Editing a nanobody against a lichenan-specific phosphotransferase component

The target was the bacterial lichenan-specific phosphotransferase enzyme IIB component, with this sequence: MMKKIILCCMAGMSTSMLVKKMQQAADEANIDCDINAVSADQIKSNLNGTDVVLLGPQIKYKLPEIKKICDEMNVPCDVINMLDYGAMNGKKVLDFAITISK

The starting binder was a nanobody, numbered here sequentially along its chain: QVKLEESGGGLVQAGGSLRLSCAASERISDSYAMAWFRQAPGAEREFVAVIRLGLGTTYYADSVKGRFTISRDNAKVTVYLQMNNLKREDTAVYFCAVAKLPVGLLRPEKYDYWGQGTQVTVSS

Co-folded model of the target and the binder:
Amino acid sequence: MMKKIILCCMAGMSTSMLVKKMQQAADEANIDCDINAVSADQIKSNLNGTDVVLLGPQIKYKLPEIKKICDEMNVPCDVINMLDYGAMNGKKVLDFAITISK
Amino acid sequence: QVKLEESGGGLVQAGGSLRLSCAASERISDSYAMAWFRQAPGAEREFVAVIRLGLGTTYYADSVKGRFTISRDNAKVTVYLQMNNLKREDTAVYFCAVAKLPVGLLRPEKYDYWGQGTQVTVSS
């Protein structure tokens, strides 16, 4: 029952920290998750077996493009809430991810 | 065996408001989610809104975003749907549902318990 979650964010320490906090939240909740960050141009090659794609708010403008790709493979895709991203709220972001996932 | 009872439906003019309630027959775990779905005549059941009972995370269908608000009563496990600026296309039977495994919550088949529904009719 592993959930494969892809984050598409701007590269940097914020993305790595959010992945770590989301993984910590998943571990605490006993939810089996595979959480990885990829760049926007890596999305298409990473969609096989993926249950949800989340975009960082700084690249919200890419949502139409990325969602079109995700829709073709029936992968849910949406943008992370700016307040939750800014706070690195791993629990809330994970909650959002699994709410809309396959 | 959780039983769900919806109330608050009725006839309302376009632009008006209604508040639906969903009461559970027994306590519902904070790990669960509660949602509203609706079904117009001849259509499939459509996702409206969901609230996760733990952190209170909510999500809305695009068609109702900004007009509808899902909330809960922390003293009782009762979930509400505040519906503002109602339109004719909101006319449907509204169903409350509970999911024990709160994953993939936009899909009706993920829900374990369902209410009987309450009719909402929006007139022009």
């Amino acid at each position: 029952m592993m959930k494969k979650i892809i984050l598409c964010c701007m590269a940097g320490m914020s993305t790595s920290m959010l992945v770590k906090k989301m993984q910590q939240a998943a571990d605490e909740a006993n939810i089996d998750c595979d959480i990885n960050a990829v760049s926007a141009d890596q999305i298409k090659s990473n969609l096989n077996g993926t249950d949800v794609v989340l975009l960082g708010p700084q690249i919200k403008y890419k949502l139409p493009e990325i969602k079109k790709i995700c829709d073709e493979m029936n992968v849910p895709c949406d943008v992370i809430n700016m307040l939750d991203y800014g706070a690195m709220n791993g629990k809330k972001v994970l909650d959002f991810a699994i709410t809309i996932s396959k | 065996q959780v039983k769900l009872e919806e109330s608050g439906g009725g006839l309302v003019q376009a632009g008006g408001s209604l508040r639906l309630s969903c009461a559970a027959s027994e306590r519902i775990s904070d790990s669960y989610a509660m949602a509203w779905f609706r079904q117009a005549p001849g259509a499939e059941r459509e996702f409206v809104a969901v609230i996760r009972l733990g952190l209170g995370t909510t999500y809305y269908a695009d068609s109702v975003k900004g007009r509808f608000t899902i909330s809960r009563d922390n003293a009782k496990v009762t979930v509400y749907l505040q519906m503002n600026n109602l339109k004719r296309e909101d006319t449907a039977v509204y169903f409350c549902a509970v999911a024990k495994l709160p994953v993939g919550l936009l899909r009706p088949e993920k829900y374990d318990y369902w209410g009987q529904g309450t009719q909402v009719t929006v007139s022009s």

All structures and binding effects below were predicted by computation, and none was measured in an experiment.

The first variant carried V103R, in the binder's CDR3 loop, and it probably lost affinity. Val103 had rested against the target's Lys3, whereas the arginine version could not be placed reliably. In this arrangement, a positive side chain may have been unwelcome so near a lysine. The starting design remained the incumbent, the best design so far.

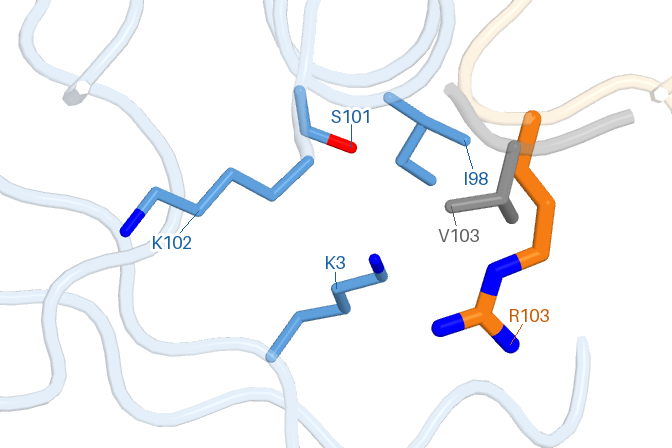
V103R, with the old side chain in gray, the new one in orange, and the target's Lys3, Ile98, Ser101 and Lys102 in blue. Dashes in these pictures mark polar contacts in a single prediction; the discussion ignores those that don't recur across predictions.

With R52E introduced in CDR2, the predicted affinity fell steeply. Arg52 had lain against the target's Asp95 and Ile98, forming a salt bridge with Asp95 and a hydrogen bond to Thr99. The variant had no dependable binding geometry, plausibly because glutamate would repel Asp95 and could not donate a hydrogen bond to it.

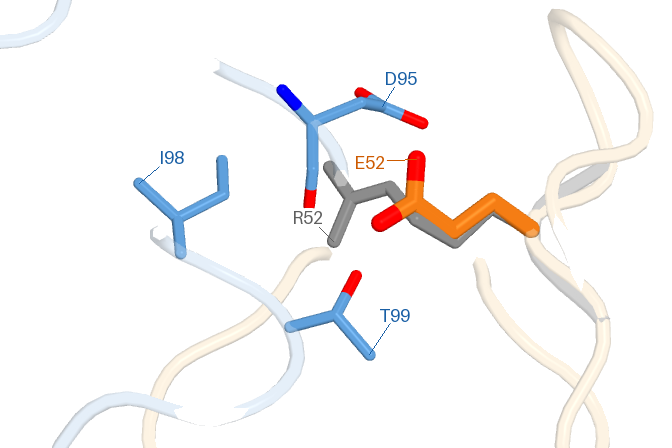
R52E laid onto the earlier design's pose, with target residues Asp95, Ile98 and Thr99.

R52L pushed modelled binding far downward and left the nanobody's position uncertain. Leucine carries no charge, so repulsion could not be the whole story at this site. A purely hydrocarbon side chain would leave the target's Asp95 without a polar partner from position 52.

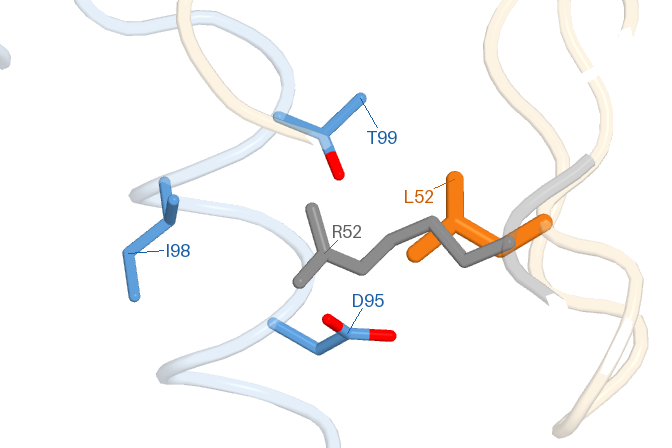
R52L near the target's Asp95, Ile98 and Thr99.

For R52A, expected binding went down sharply, again without a trustworthy complex. Alanine is too small to make crowding a likely cause. Like glutamate and leucine, it has no side-chain hydrogen-bond donor, which suggested that the target's Asp95 needed one here. The incumbent kept Arg52.

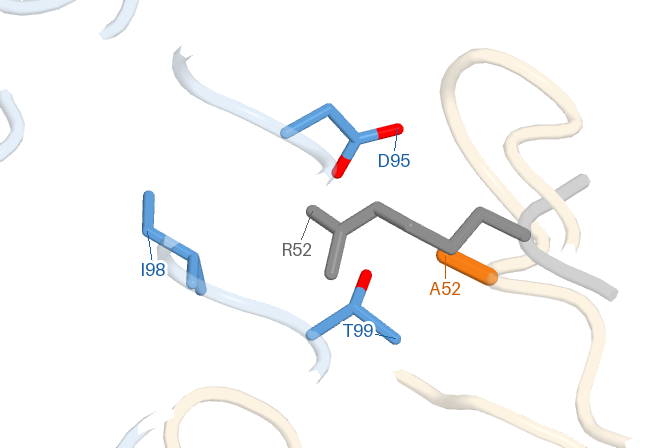
R52A shown with Asp95, Ile98 and Thr99 of the target.

L55N, also in CDR2, probably cost affinity. Leu55 had nestled against Lys91, Lys92 and Asp95 on a helix of the target, and no clear arrangement emerged with asparagine. Lysine has a long hydrocarbon stem beneath its charge, so even this charged patch may suit leucine better than a small amide.

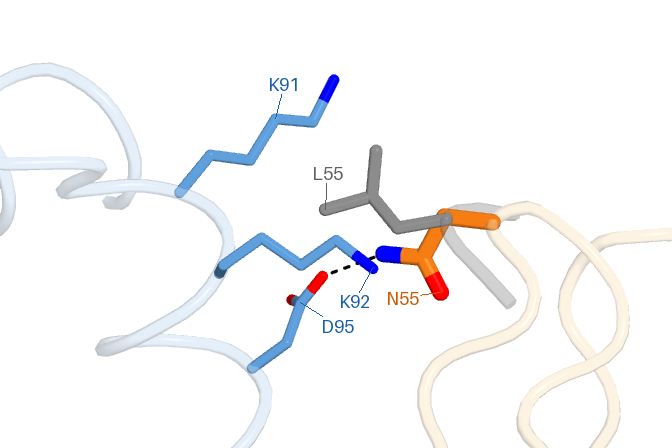
L55N beside the target's Lys91, Lys92 and Asp95.

Once G104K was introduced in CDR3, computed affinity dropped a long way. The backbone of Gly104 had formed a hydrogen bond with the backbone of the target's Ile98. The lysine variant could not be positioned with confidence. So close an approach probably left little room for a long side chain.

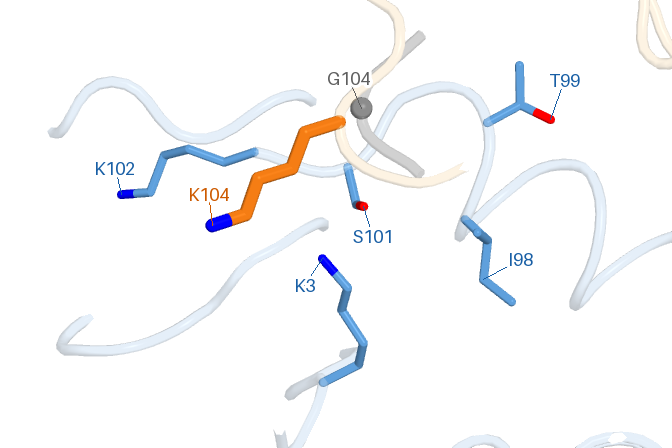
G104K among target residues Lys3, Ile98, Thr99, Ser101 and Lys102.

L106I, further along CDR3, drove predicted binding strongly downward. Leu106 had packed against the target's Ile100, and the variant's placement was unresolved. Isoleucine has the same atoms as leucine but branches nearer the backbone, so shape seemed to matter here. The starting design was still the incumbent.

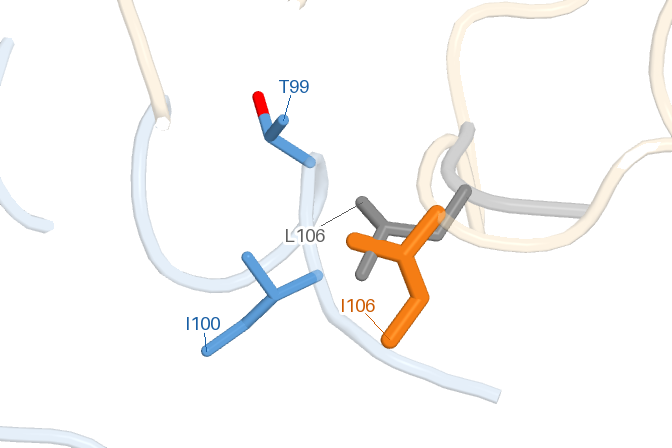
L106I with the target's Thr99 and Ile100.

With R52T, modelled binding went up by a large margin. Arginine's salt bridge to the target's Asp95 and its contacts with Ile98 and Thr99 were gone, but Thr52 sat against Asp95 and hydrogen-bonded to it. Elsewhere, the binder's Pro102 gained packing against the target's Ile31, while Gly104 lost its backbone bond to Ile98.

A positive charge was therefore dispensable at position 52. A compact hydroxyl-bearing side chain may have satisfied Asp95 while letting the loops settle differently, which would also fit the losses with glutamate, leucine and alanine. This variant became the incumbent.

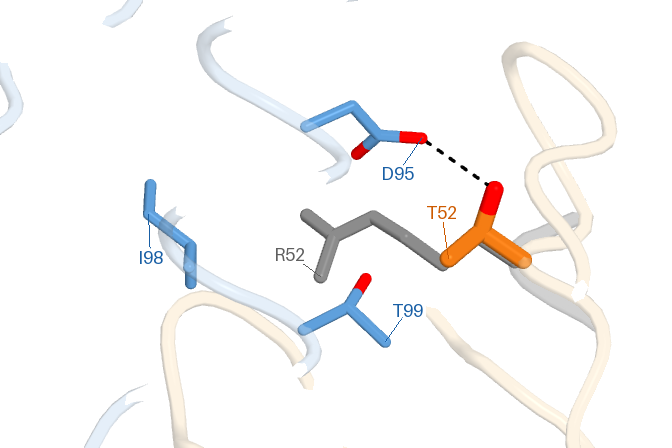
R52T next to the target's Asp95, Ile98 and Thr99.

L105V, in CDR3 of the new incumbent, probably brought a large loss of affinity. Like Leu105, the valine packed against the target's Thr99 and made a backbone-to-backbone hydrogen bond with it. The contacts thus did not explain the result, although the shorter side chain may have fitted less well. Leucine stayed.

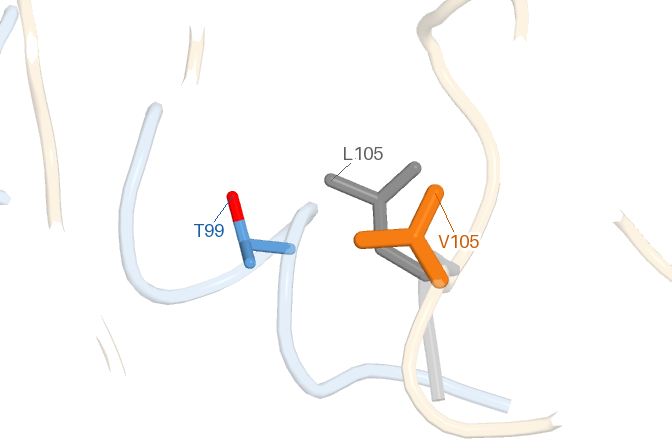
L105V beside Thr99 of the target.

When V103R was introduced again, now alongside Thr52, the predicted affinity rose. In this incumbent Val103 only grazed the target's Ile98, and Arg103 brushed Ile98 and Thr99, too little to account for the gain. Position 103 no longer rested on the target's Lys3, however, which may have removed the earlier obstacle to a positive charge. An edit's effect can depend on the design that receives it. The variant carrying both R52T and V103R became the incumbent.

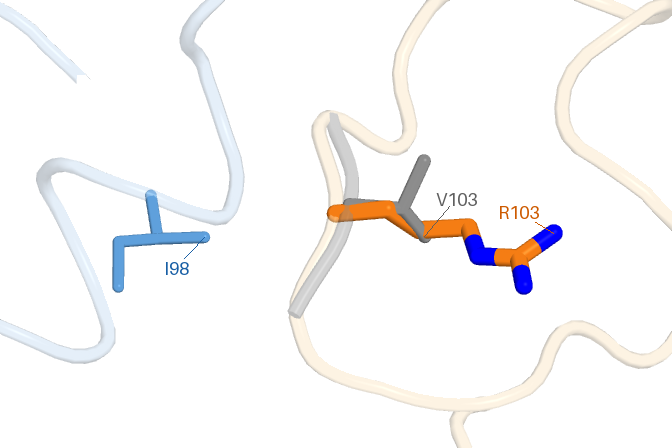
V103R shown with the target's Ile98.

P102W, in CDR3, sent expected binding sharply downward. Pro102 had fitted against the target's Ile31 and Ile98, and with tryptophan no reliable complex was obtained. Proline is compact and restrains the backbone, so the much larger indole ring may have overfilled the site while loosening the loop.

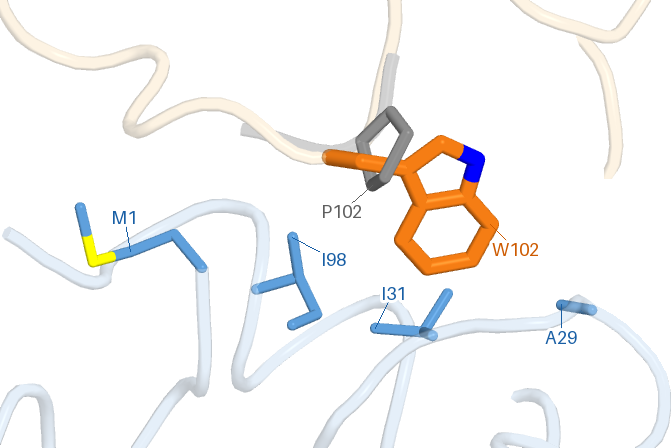
P102W with target residues Met1, Ala29, Ile31 and Ile98.

For G104L, computed binding went far down, and the docking was uncertain. Gly104 now made only glancing contact with the target's Lys3, Ile98, Thr99, Ser101 and Lys102. Since both a charged and a hydrophobic replacement had fared badly, glycine's small size or backbone freedom was the likelier requirement.

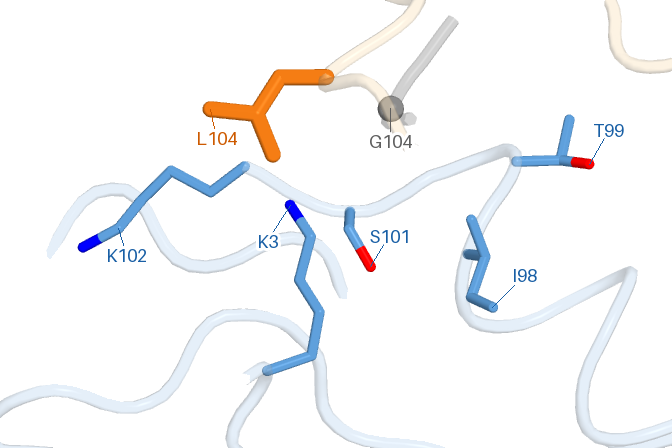
G104L amid the target's Lys3, Ile98, Thr99, Ser101 and Lys102.

T57L, in CDR2, probably weakened affinity greatly. Thr57 had hydrogen-bonded to the target's Asp95 and leaned on Phe96, while the leucine variant found no convincing placement. Leucine might suit an aromatic neighbor, but it adds bulk and lacks the hydroxyl that presumably served Asp95.

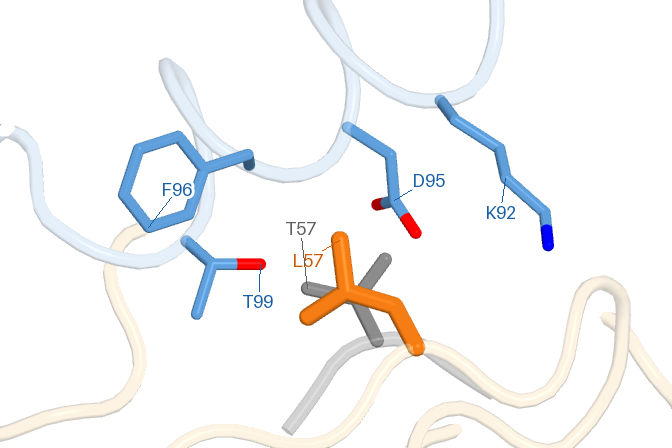
T57L near the target's Lys92, Asp95, Phe96 and Thr99.

With L105F introduced, the modelled affinity fell heavily. Phenylalanine preserved both the packing and the backbone hydrogen bond with the target's Thr99, but the salt bridge between the binder's framework Lys65 and the target's Asp78 disappeared. The ring may have shifted the nanobody. Valine had also lost with its local contacts intact, so leucine's particular size and shape seemed to be preferred.

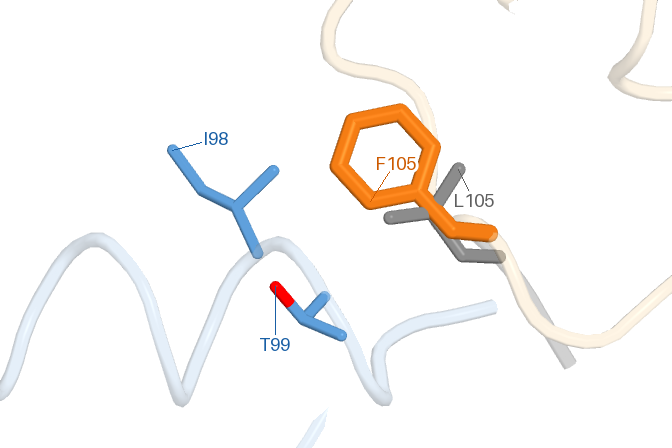
L105F with Ile98 and Thr99 of the target.

L106N pushed predicted binding a long way down. Leu106 had still been lying against the target's Ile100, and the asparagine variant gave no well-defined complex. An amide branches at the same point as leucine's side chain, but it is polar and probably made a poor partner for isoleucine.

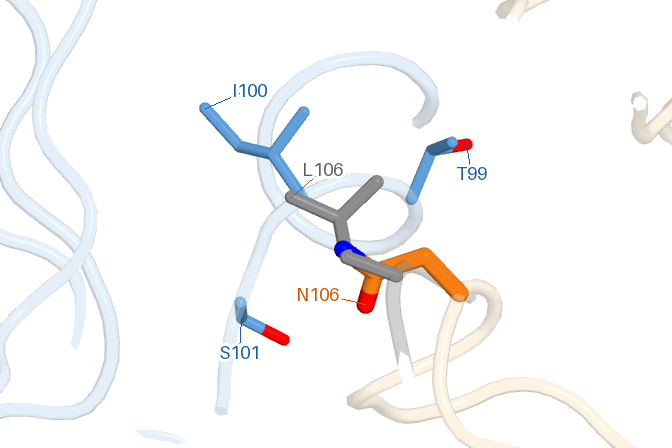
L106N near the target's Thr99, Ile100 and Ser101.

For L106I, retried with Thr52 and Arg103 present, expected binding went down steeply. This time the complex could be modelled, and Ile106 packed against the target's Ile100 just as leucine had. The contacts offered no explanation, but the repeated loss suggested that being hydrophobic was not enough here.

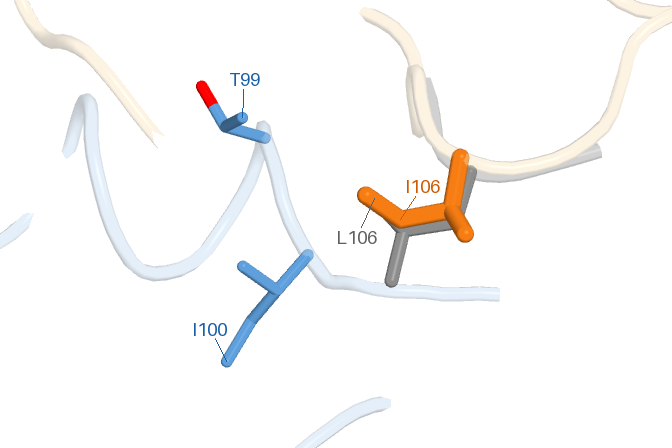
L106I beside target residues Thr99 and Ile100.

L106H probably caused a large loss of affinity. Where leucine had met the target's Ile100, histidine left the binding arrangement in doubt. Its flat, polar ring presumably matched neither the shape nor the chemistry of that spot, and the incumbent kept Leu106.

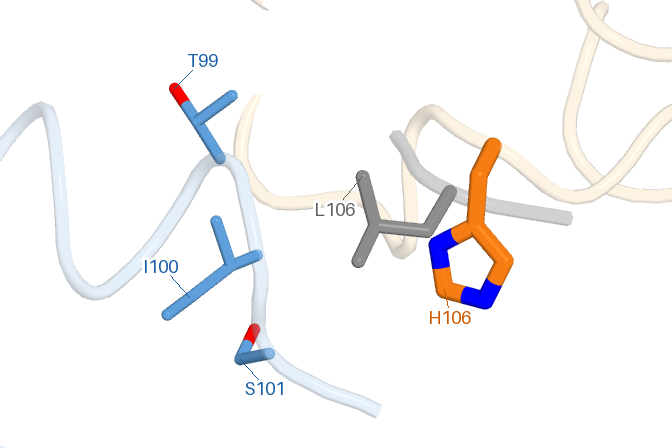
L106H with the target's Thr99, Ile100 and Ser101.

The best design overall carried R52T and V103R. It had a confidently modelled interface and was predicted to bind far better than the starting nanobody. Its sequence was: QVKLEESGGGLVQAGGSLRLSCAASERISDSYAMAWFRQAPGAEREFVAVITLGLGTTYYADSVKGRFTISRDNAKVTVYLQMNNLKREDTAVYFCAVAKLPRGLLRPEKYDYWGQGTQVTVSS

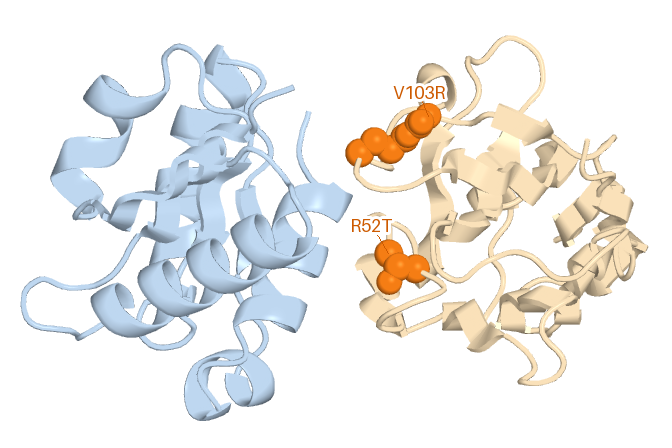
The whole final complex, with the target in pale blue, the binder in pale orange, and the side chains that differ from the start as orange spheres.

Taken together, the predictions favored a binder gripping the target's helix from Lys91 to Ile100. In CDR2, they favored threonines at 52 and 57, both hydrogen-bonding to the target's Asp95, and leucine at 55 against Lys91, Lys92 and Asp95. The binder's Tyr59 packed against the target's Asp78, Phe96 and Ile100 and hydrogen-bonded to Asp78, which also formed a salt bridge with the binder's Lys65. Neither of those binder positions was edited, so their importance was untested.

In CDR3, the predictions favored compact proline at 102 against the target's Ile31 and Ile98, glycine at 104, and leucines at 105 and 106 against Thr99 and Ile100 respectively, with the backbone of 105 bonded to that of Thr99. Arginine at 103 was favored only once Thr52 was present. The binder's Lys110, also unedited, hydrogen-bonded to the backbone of the target's Lys102 but lay near the like charge of Lys3.

The changes to avoid, according to the predictions, were acidic or purely hydrocarbon side chains at 52, a small amide at 55, loss of the hydroxyl at 57, added bulk at 102 or 104, and replacement of leucine at 105 or 106, even by a close chemical relative.